# An antibody Fv against a bacterial nucleotidyl transferase domain

The binder covers a helical face, the strands beside it and nearby loops on its target, a polymerase nucleotidyl transferase domain-containing protein from the Terrabacteria group, possibly shown here as a single domain. All structures and effects come from computer prediction, and none has been checked by experiment.

Target: MDPIVGDRLEEVAALCRAANIRRLDLFGSAALGTVDPETSDLDYVVDLGEYEPGVAMRYLRFAEALGTLFGRAVDLGTVPSIKDPTFKAEVDRTSRRIFGEQ

Starting Fv: VH: EVQLVESGGGLVRPGRSLRLSCTVSGFTSRTYVISWVRQAPGKGLEWISFIAKMKYLVTKEYAASVKGRFTISRDDSKNIAYLQMNSLKTEDTAVYYCTRFMFIPTPGHVHVAMDVWGQGTTVTVSS VL: DIQMTQSPSSLSASVGDRVTITCRTSQDISDDLAWYQQKPGKAPKLLIFDASNLHTGVPSRFSGSGSGTVFTLTISSLQPEDFAAYYCQQYENSPFTFGQGTRLEIK

This is the structural model for those sequences.
């Protein structure tokens, strides 16, 4: 796990608790420790728990909070929304749990 | 400064189709959502749709009054949002506004505001 | 759907009056409520977001309060430019419903 994320896991956990996130996974270059400090986006998959009314706004607010924390672009997928085969393969290959129960 | 400009309104017969455009100019903050709101003559505001498009997710929502007939879409390469309106009814007669939800992070909270509105485009559905 | 009920639906008042408009919601929306002003022939203009936060450029005579299911917009001393329609909106979850509006007219 790249230090750019690894050094902020307590702050990430605080954002997850505030947004009532069930689980959060890091994937791609940040999970592999290969982040380009100047250009790489941070890639996450979020499990929002129950998908009930209000979940769209909760997702969007959480994505903005993460981006602000890291001062860089954050790309946030959801478990039910993983339908693109290339995206799914990257997640399956590289993902690491950073918040929530295994 | 962010501006939203609607276009594509006009007079159409019931059962016909019309496509509205919302052109976004001026650079925006990190995350925003394009939404359509309409107002029938002499009536209040009715939210009808939104679209949020991110790298791994596109999410769209519709009010029950238009679901199945209207489709929202976005072309970020052109900074345009579209509202495709099919099977138009006389009760769809309204001024149609595009607007944005803007997300404003502060310590401990992310504020939301629908802070920028276009001037509206008029759709009249009559025989 | 979250129903939004404004009261009164219309009212008449004089310049200098204090006016309060109430928005009641059918369920708890926390602070996810905005207030808008709309003048004839114009687009709505944001006044208050998150129940109590004054949008930039809005005069300080406007204030918002409330949480949960009951919210108020207060104009402390009416000015001639304040005679307009006012709408509340929730954005807790879709559909992002508006109240039916309150028309504020000169007495």
């Amino acid at each position: 796990m790249d230090p750019i994320v690894g050094d902020r896991l307590e702050e990430v956990a605080a954002l997850c608790r505030a947004a009532n996130i069930r689980r959060l996974d890091l994937f791609g270059s940040a999970a592999l420790g290969t982040v380009d400090p100047e250009t790489s986006d941070l890639d996450y998959v979020v499990d929002l728990g129950e998908y009930e009314p209000g979940v769209a706004m909760r997702y969007l607010r959480f994505a903005e909070a993460l981006g602000t924390l890291f001062g860089r672009a954050v790309d946030l997928g959801t478990v039910p929304s993983i339908k693109d085969p290339t995206f799914k393969a990257e997640v399956d290959r590289t993902s690491r749990r950073i918040f929530g129960e295994q | 400064e962010v501006q939203l400009v609607e276009s594509g309104g006009g007079l159409v017969r019931p059962g016909r189709s019309l496509r509205l455009s919302c052109t976004v100019s001026g650079f925006t903050s990190r995350t925003y959502v394009i939404s359509w709101v309409r107002q029938a003559p002499g009536k209040g505001l009715e939210w009808i749709s939104f679209i949020a498009k991110m790298k791994y997710l596109v999410t769209k929502e519709y009010a029950a009054s238009v679901k199945g007939r209207f489709t929202i879409s976005r072309d970020d390469s052109k900074n345009i949002a579209y509202l495709q309106m099919n099977s138009l009814k006389t009760e769809d007669t309204a001024v149609y506004y595009c607007t944005r939800f803007m997300f404003i992070p502060t310590p401990g909270h992310v504020h939301v505001a629908m802070d920028v509105w276009g001037q509206g485009t008029t759709v009249t559905v009559s025989s | 759907d979250i129903q939004m009920t404004q009261s009164p639906s219309s009212l008449s008042a004089s310049v200098g009056d204090r006016v309060t408009i109430t928005c009641r919601t059918s369920q708890d929306i926390s602070d996810d409520l905005a207030w808008y002003q709309q003048k004839p022939g114009k687009a709505p203009k944001l006044l208050i977001f998150d129940a109590s936060n004054l949008h930039t450029g809005v005069p300080s005579r406007f204030s918002g309060s409330g949480s949960g299911t009951v919210f108020t917009l207060t104009i402390s001393s009416l000015q001639p430019e304040d005679f307009a329609a006012y709408y509340c909106q929730q954005y807790e979850n879709s559909p992002f419903t508006f109240g039916q509006g309150t028309r504020l007219e000169i007495k």

Binder residues are marked HC (heavy chain) or LC (light chain) and numbered sequentially along each chain, without an antibody numbering scheme. Unmarked residues are the target's. Each mutant is built on, and compared with, the running best.

## The helix and its neighbouring strands

Q: HC Phe50 grazes Ala56, while HC Val110 packs against Arg61, Glu64 and Ala65, with a backbone hydrogen bond to Arg61. What do HC Phe50Met and HC Val110Ile do?

A: The predicted effect is neutral, so the starting design stays. HC Ile110 keeps valine's contacts and HC Met50 brushes Leu60, although HC Phe103 loses Met57. These hydrophobic replacements appear tolerable.

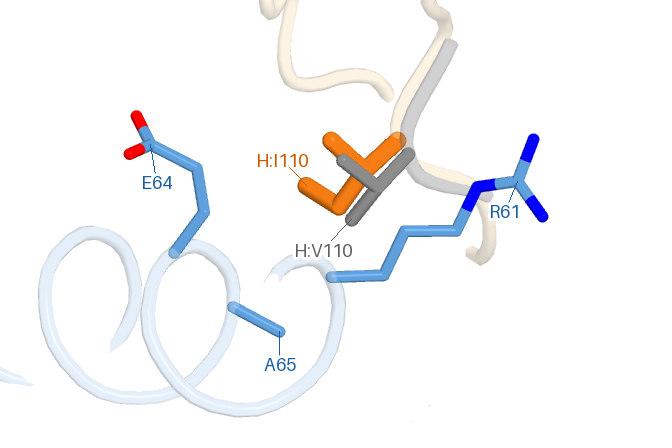
HC Val110Ile beside Arg61, Glu64 and Ala65, with the old side chain gray, the new one orange and target residues blue. Throughout, dashed lines are the polar contacts of just the one model drawn; the discussion ignores those that don't recur across predictions.

Q: HC Ala52 rests on Leu60. HC Tyr56 packs against Phe27, Asp43, Asp75, Leu76, Gly77 and Phe87 and hydrogen-bonds to Asp43. How do HC Ala52Asn and HC Tyr56Phe fare?

A: Predicted binding hardly changes, and neither is kept. HC Asn52 still meets Leu60. HC Phe56 retains much of the packing without the hydrogen bond, suggesting that the ring matters more than the hydroxyl. HC Lys55 trades its Asp75 salt bridge for a backbone hydrogen bond.

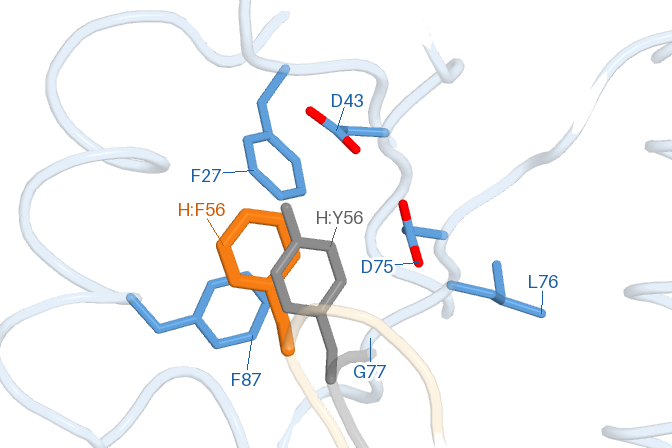
HC Tyr56Phe with Phe27, Asp43, Asp75 and Phe87.

Q: What if those residues, on Leu60 and in the Phe27/Phe87 pocket, change through HC Ala52Met and HC Tyr56Met?

A: This mutant is predicted to bind worse and is dropped. HC Met52 adds Tyr59, but HC Met56 loses Asp43 and Leu76. A flexible chain may fill the pocket less well than a flat ring.

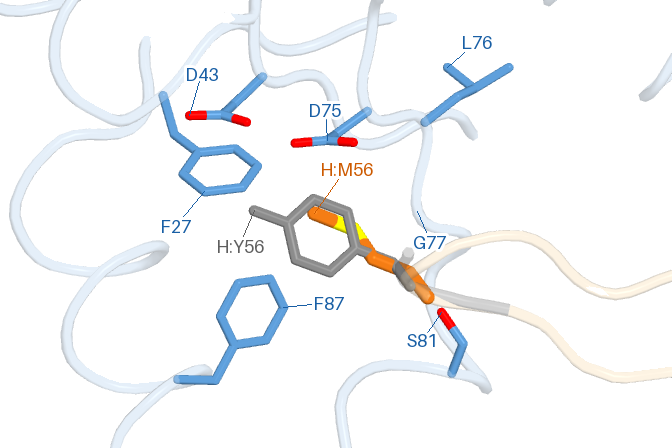
HC Tyr56Met with Phe27, Asp75, Gly77 and Phe87.

Q: HC Thr31 hydrogen-bonds to Glu64, and HC Val110 lies against the same helix. What follows from HC Thr31Asn and HC Val110Trp?

A: The predicted effect is strongly negative, and both are discarded. No reliable pose emerges, so contacts offer no explanation. Tryptophan may be too bulky where isoleucine fits, but losing the threonine could also matter.

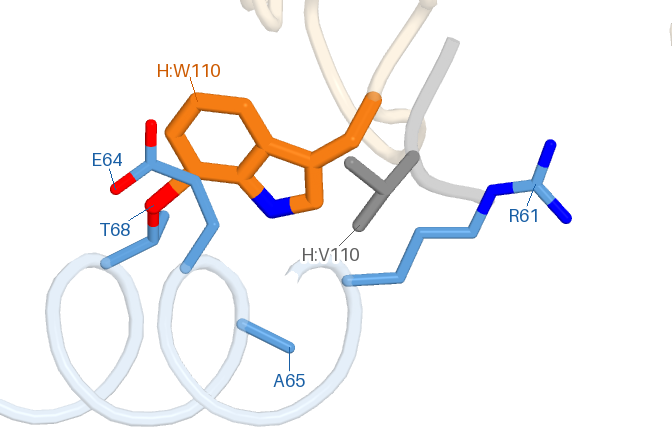
HC Val110Trp near Arg61, Glu64, Ala65 and Thr68.

Q: HC Leu57 packs on Tyr59, and LC Glu92 skims Gly54 and Met57. What about HC Leu57Val with LC Glu92Lys?

A: The pair is predicted to bind better and becomes the running best. HC Val57 keeps Tyr59 and adds Gly77 and Thr78, perhaps because a shorter side chain sits closer to the strand. LC Lys92 remains peripheral, though its reversed charge may contribute.

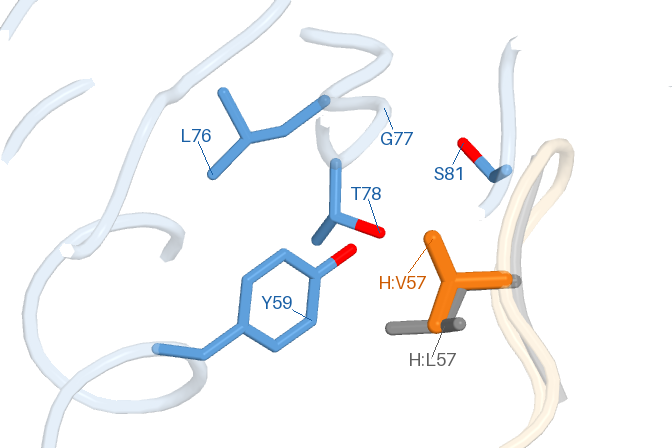
HC Leu57Val with Tyr59, Gly77 and Thr78.

## The aromatic contacts

Q: HC Phe103 lies across Met57, Leu60, Arg61 and Glu64, and LC Ser94 shares a backbone hydrogen bond with Pro53. How do HC Phe103Leu and LC Ser94Gly compare?

A: Their predicted effect is negative, so they are left behind. HC Leu103 misses Met57, and LC Gly94 has no lasting contact. Reduced helix coverage or a looser light-chain loop could be responsible.

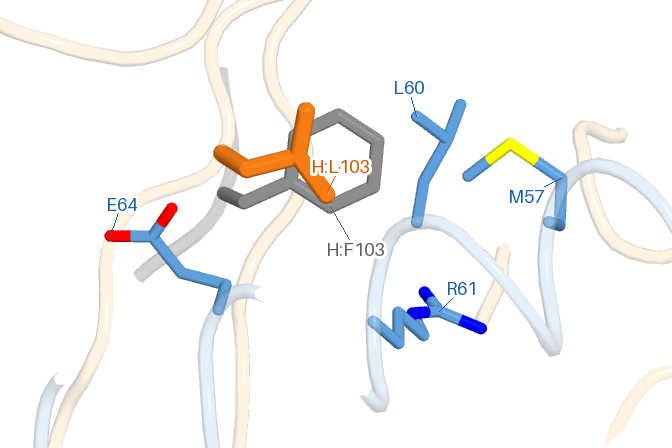
HC Phe103Leu with Met57, Leu60, Arg61 and Glu64.

Q: HC Val33 now packs on Leu60, and HC Tyr56 occupies its pocket. What happens with HC Val33Ser and HC Tyr56Gly?

A: The mutant is predicted to bind worse and is not retained. Neither new residue steadily touches the target, and HC Val57 loses Gly77. A new salt bridge from HC Lys55 to Asp41 apparently cannot offset the missing packing.

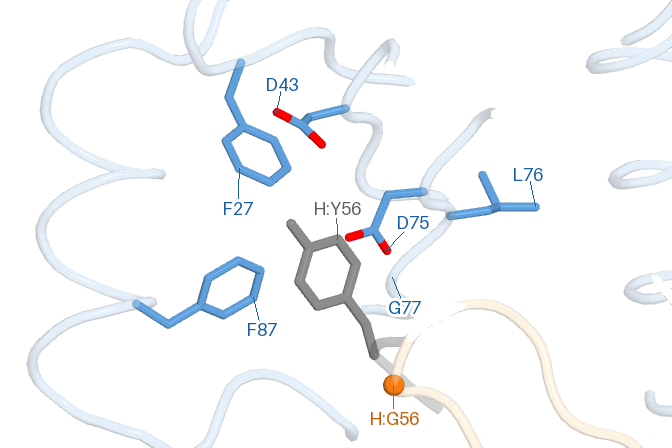
HC Tyr56Gly with Phe27, Asp43, Asp75 and Phe87.

Q: HC Phe103 spans the helix face, with HC Pro105 against Thr68. What comes of HC Phe103Val and HC Pro105Arg?

A: Predicted binding is far worse, leaving the running best unchanged. HC Val103 packs only on Glu64, HC Arg105 scarcely reaches Thr68, and HC Val110 lets go of Arg61. Removing both the ring and the rigid proline probably unsettles CDR-H3.

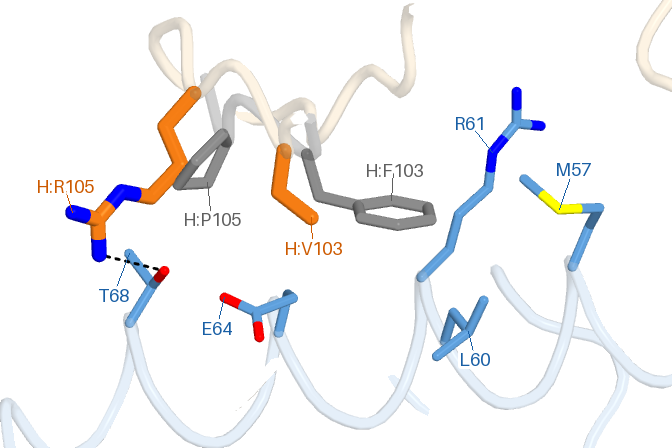
HC Phe103Val and HC Pro105Arg with Met57, Leu60, Arg61, Glu64 and Thr68.

## CDR-H2 and the surface around Tyr59

Q: HC Met54 packs on Tyr59, while LC Asn93 touches Pro53 and hydrogen-bonds to the Gly54 backbone. What do HC Met54Arg and LC Asn93Glu bring?

A: The predicted effect is positive, and both join the running best. HC Arg54 packs on Tyr59 and Ala63, forms a salt bridge with Glu64 and hydrogen-bonds to the Val74 backbone. LC Glu93 keeps only Pro53. Arginine's long stem and charged tip plausibly explain the gain, though it is not tested alone.

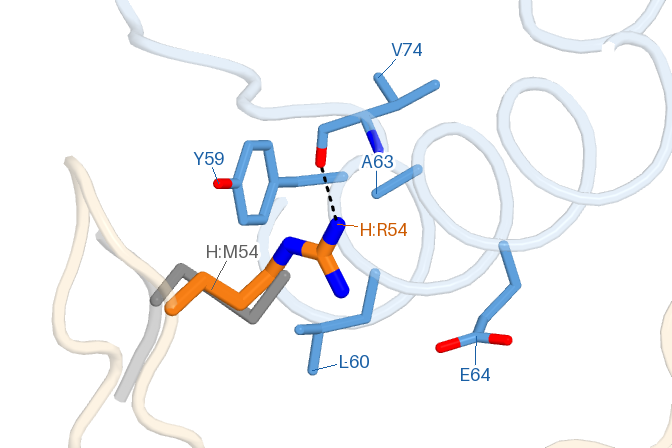
HC Met54Arg with Tyr59, Ala63, Glu64 and Val74.

Q: HC Arg54 links Glu64 and Val74, and HC Val57 contacts Tyr59 and Gly77. Where do HC Arg54His and HC Val57Tyr lead?

A: This mutant is predicted to bind much worse and is set aside. HC His54 keeps only Tyr59. HC Tyr57 meets Tyr59 and Thr78, while HC Tyr56 loses Leu76, Gly77 and its Asp43 hydrogen bond. Histidine probably lacks the reach, and the added tyrosine may crowd its neighbour.

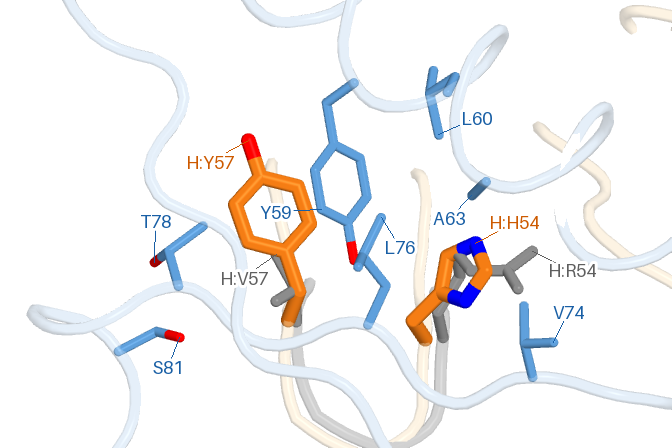
HC Arg54His and HC Val57Tyr with Tyr59, Ala63, Val74 and Thr78.

Q: HC Tyr56 sits by Phe27 and Phe87, and LC Tyr91 lightly touches Met57 and Arg61. How do HC Tyr56Asn and LC Tyr91Ala perform?

A: The predicted effect is negative, and neither carries forward. HC Asn56 merely brushes Ser81. LC Ala91 gains a backbone hydrogen bond to Arg61, but LC Asp32 loses its salt bridge there. The vacated pocket and the disturbance around Arg61 could both cost binding.

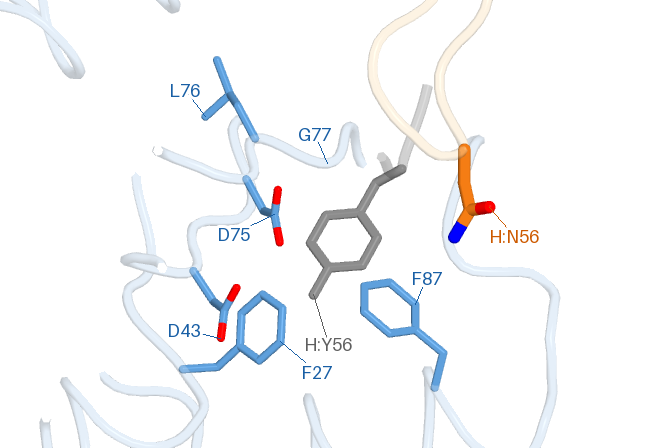
HC Tyr56Asn with Phe27, Asp43, Asp75 and Phe87.

Q: HC Lys55 forms a salt bridge with Asp75, and HC Phe103 covers Met57, Leu60, Arg61 and Glu64. What results from HC Lys55Arg and HC Phe103Asn?

A: Binding is predicted to be far worse, so the running best stands. HC Arg55 pairs with both Asp43 and Asp75, but HC Asn103 has no stable contact. The pose shifts, and HC Tyr56 loses Phe27, Asp75 and its Asp43 hydrogen bond. Losing the phenylalanine is a likely cause, though arginine may also compete for Asp43.

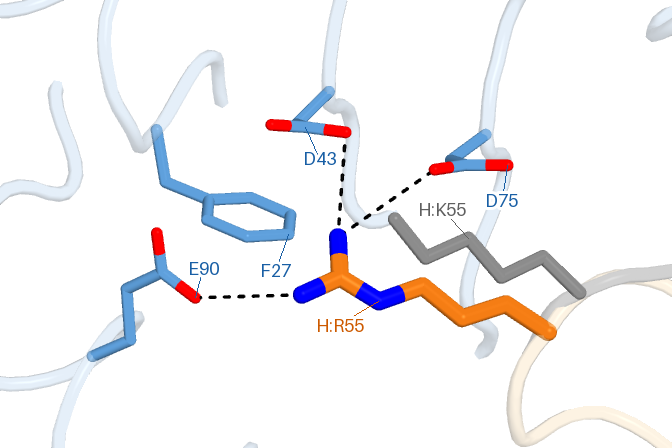
HC Lys55Arg with Phe27, Asp43 and Asp75.

## The patch around Met57

Q: HC Phe101 packs on Met57, and LC Ser94 now only grazes Pro53. What is the effect of HC Phe101Ile and LC Ser94Asp?

A: Predicted binding stays about level, and they are not adopted. HC Ile101 loses steady contact, and LC Asp94 skims Gly54 and Met57. HC Phe50 picks up Ala56 and Met57, which may compensate.

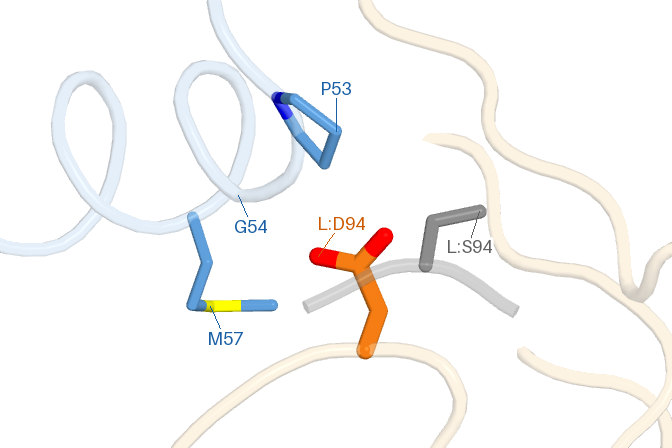
LC Ser94Asp near Pro53, Gly54 and Met57.

Q: HC Phe50 rests on Leu60 and HC Phe101 on Met57. How do HC Phe50Ser and HC Phe101Arg turn out?

A: The predicted effect is sharply negative, and both are rejected. There is no trustworthy pose to inspect. Since hydrophobic replacements are tolerated at each position, polar or charged groups probably suit this oily patch poorly.

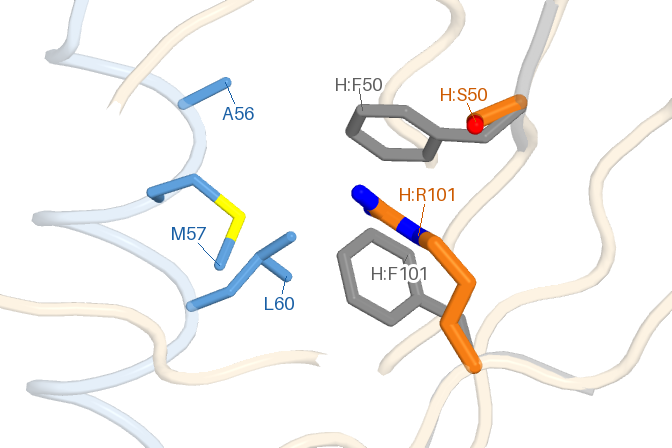
HC Phe50Ser and HC Phe101Arg, laid onto the earlier design's pose, with Ala56, Met57 and Leu60.

Q: HC Ala113 has no regular target contact, while LC Phe96 packs on Met57. What do HC Ala113Gly and LC Phe96Leu do?

A: They are predicted to bind better, giving a new running best. LC Leu96 keeps Met57, and HC Gly113 stays clear of the target. HC Phe50 gains Met57 and LC Tyr91 gains Arg61, while HC Phe103 loses both. Smaller side chains may allow repacking, but these contacts do not clearly explain the gain.

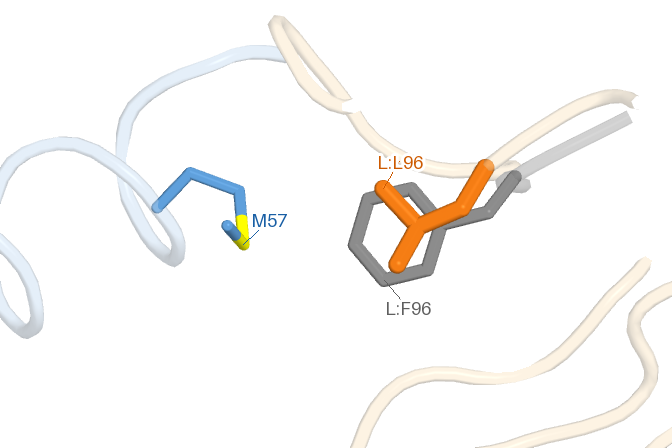
LC Phe96Leu beside Met57.

## The whole interface

The overall best carries HC Met54Arg, HC Leu57Val, HC Ala113Gly, LC Glu92Lys, LC Asn93Glu and LC Phe96Leu. It is predicted to bind far better than the start, with a confidently modelled interface.

Final Fv: VH: EVQLVESGGGLVRPGRSLRLSCTVSGFTSRTYVISWVRQAPGKGLEWISFIAKRKYVVTKEYAASVKGRFTISRDDSKNIAYLQMNSLKTEDTAVYYCTRFMFIPTPGHVHVGMDVWGQGTTVTVSS VL: DIQMTQSPSSLSASVGDRVTITCRTSQDISDDLAWYQQKPGKAPKLLIFDASNLHTGVPSRFSGSGSGTVFTLTISSLQPEDFAAYYCQQYKESPLTFGQGTRLEIK

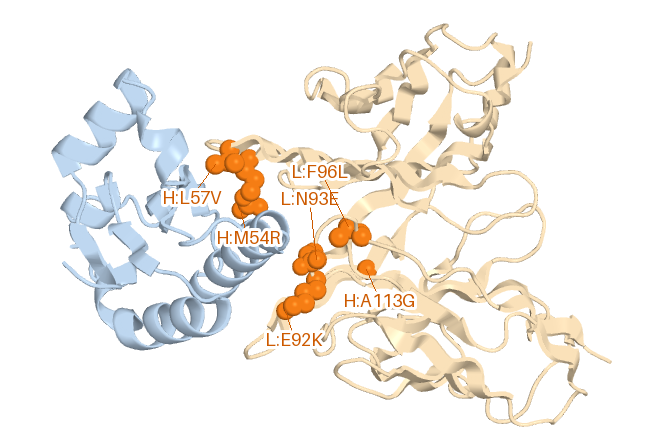
The final complex, with the target pale blue, the binder pale orange and side chains that differ from the start as orange spheres.

Because mutations come in pairs, single-position preferences are inferences. The predictions favor an aromatic ring at HC 56 for the Phe27/Phe87 pocket, compact valine at HC 57, and phenylalanine at HC 103 against the helix. Met57 and Leu60 suit hydrophobic partners at HC 50, HC 101 and LC 96, while HC 110 suits valine or isoleucine.

The favored design surrounds this packing with complementary charges: HC Arg54 to Glu64, HC Lys55 to Asp75, HC Arg30 to Asp41 and Asp75, and LC Asp32 to Arg61.

The predictions argue against removing the rings at HC 56 or HC 103, even when a salt bridge is gained elsewhere. They also discourage bulky rings at HC 57 or HC 110, and making the hydrophobic cover over Met57 and Leu60 polar.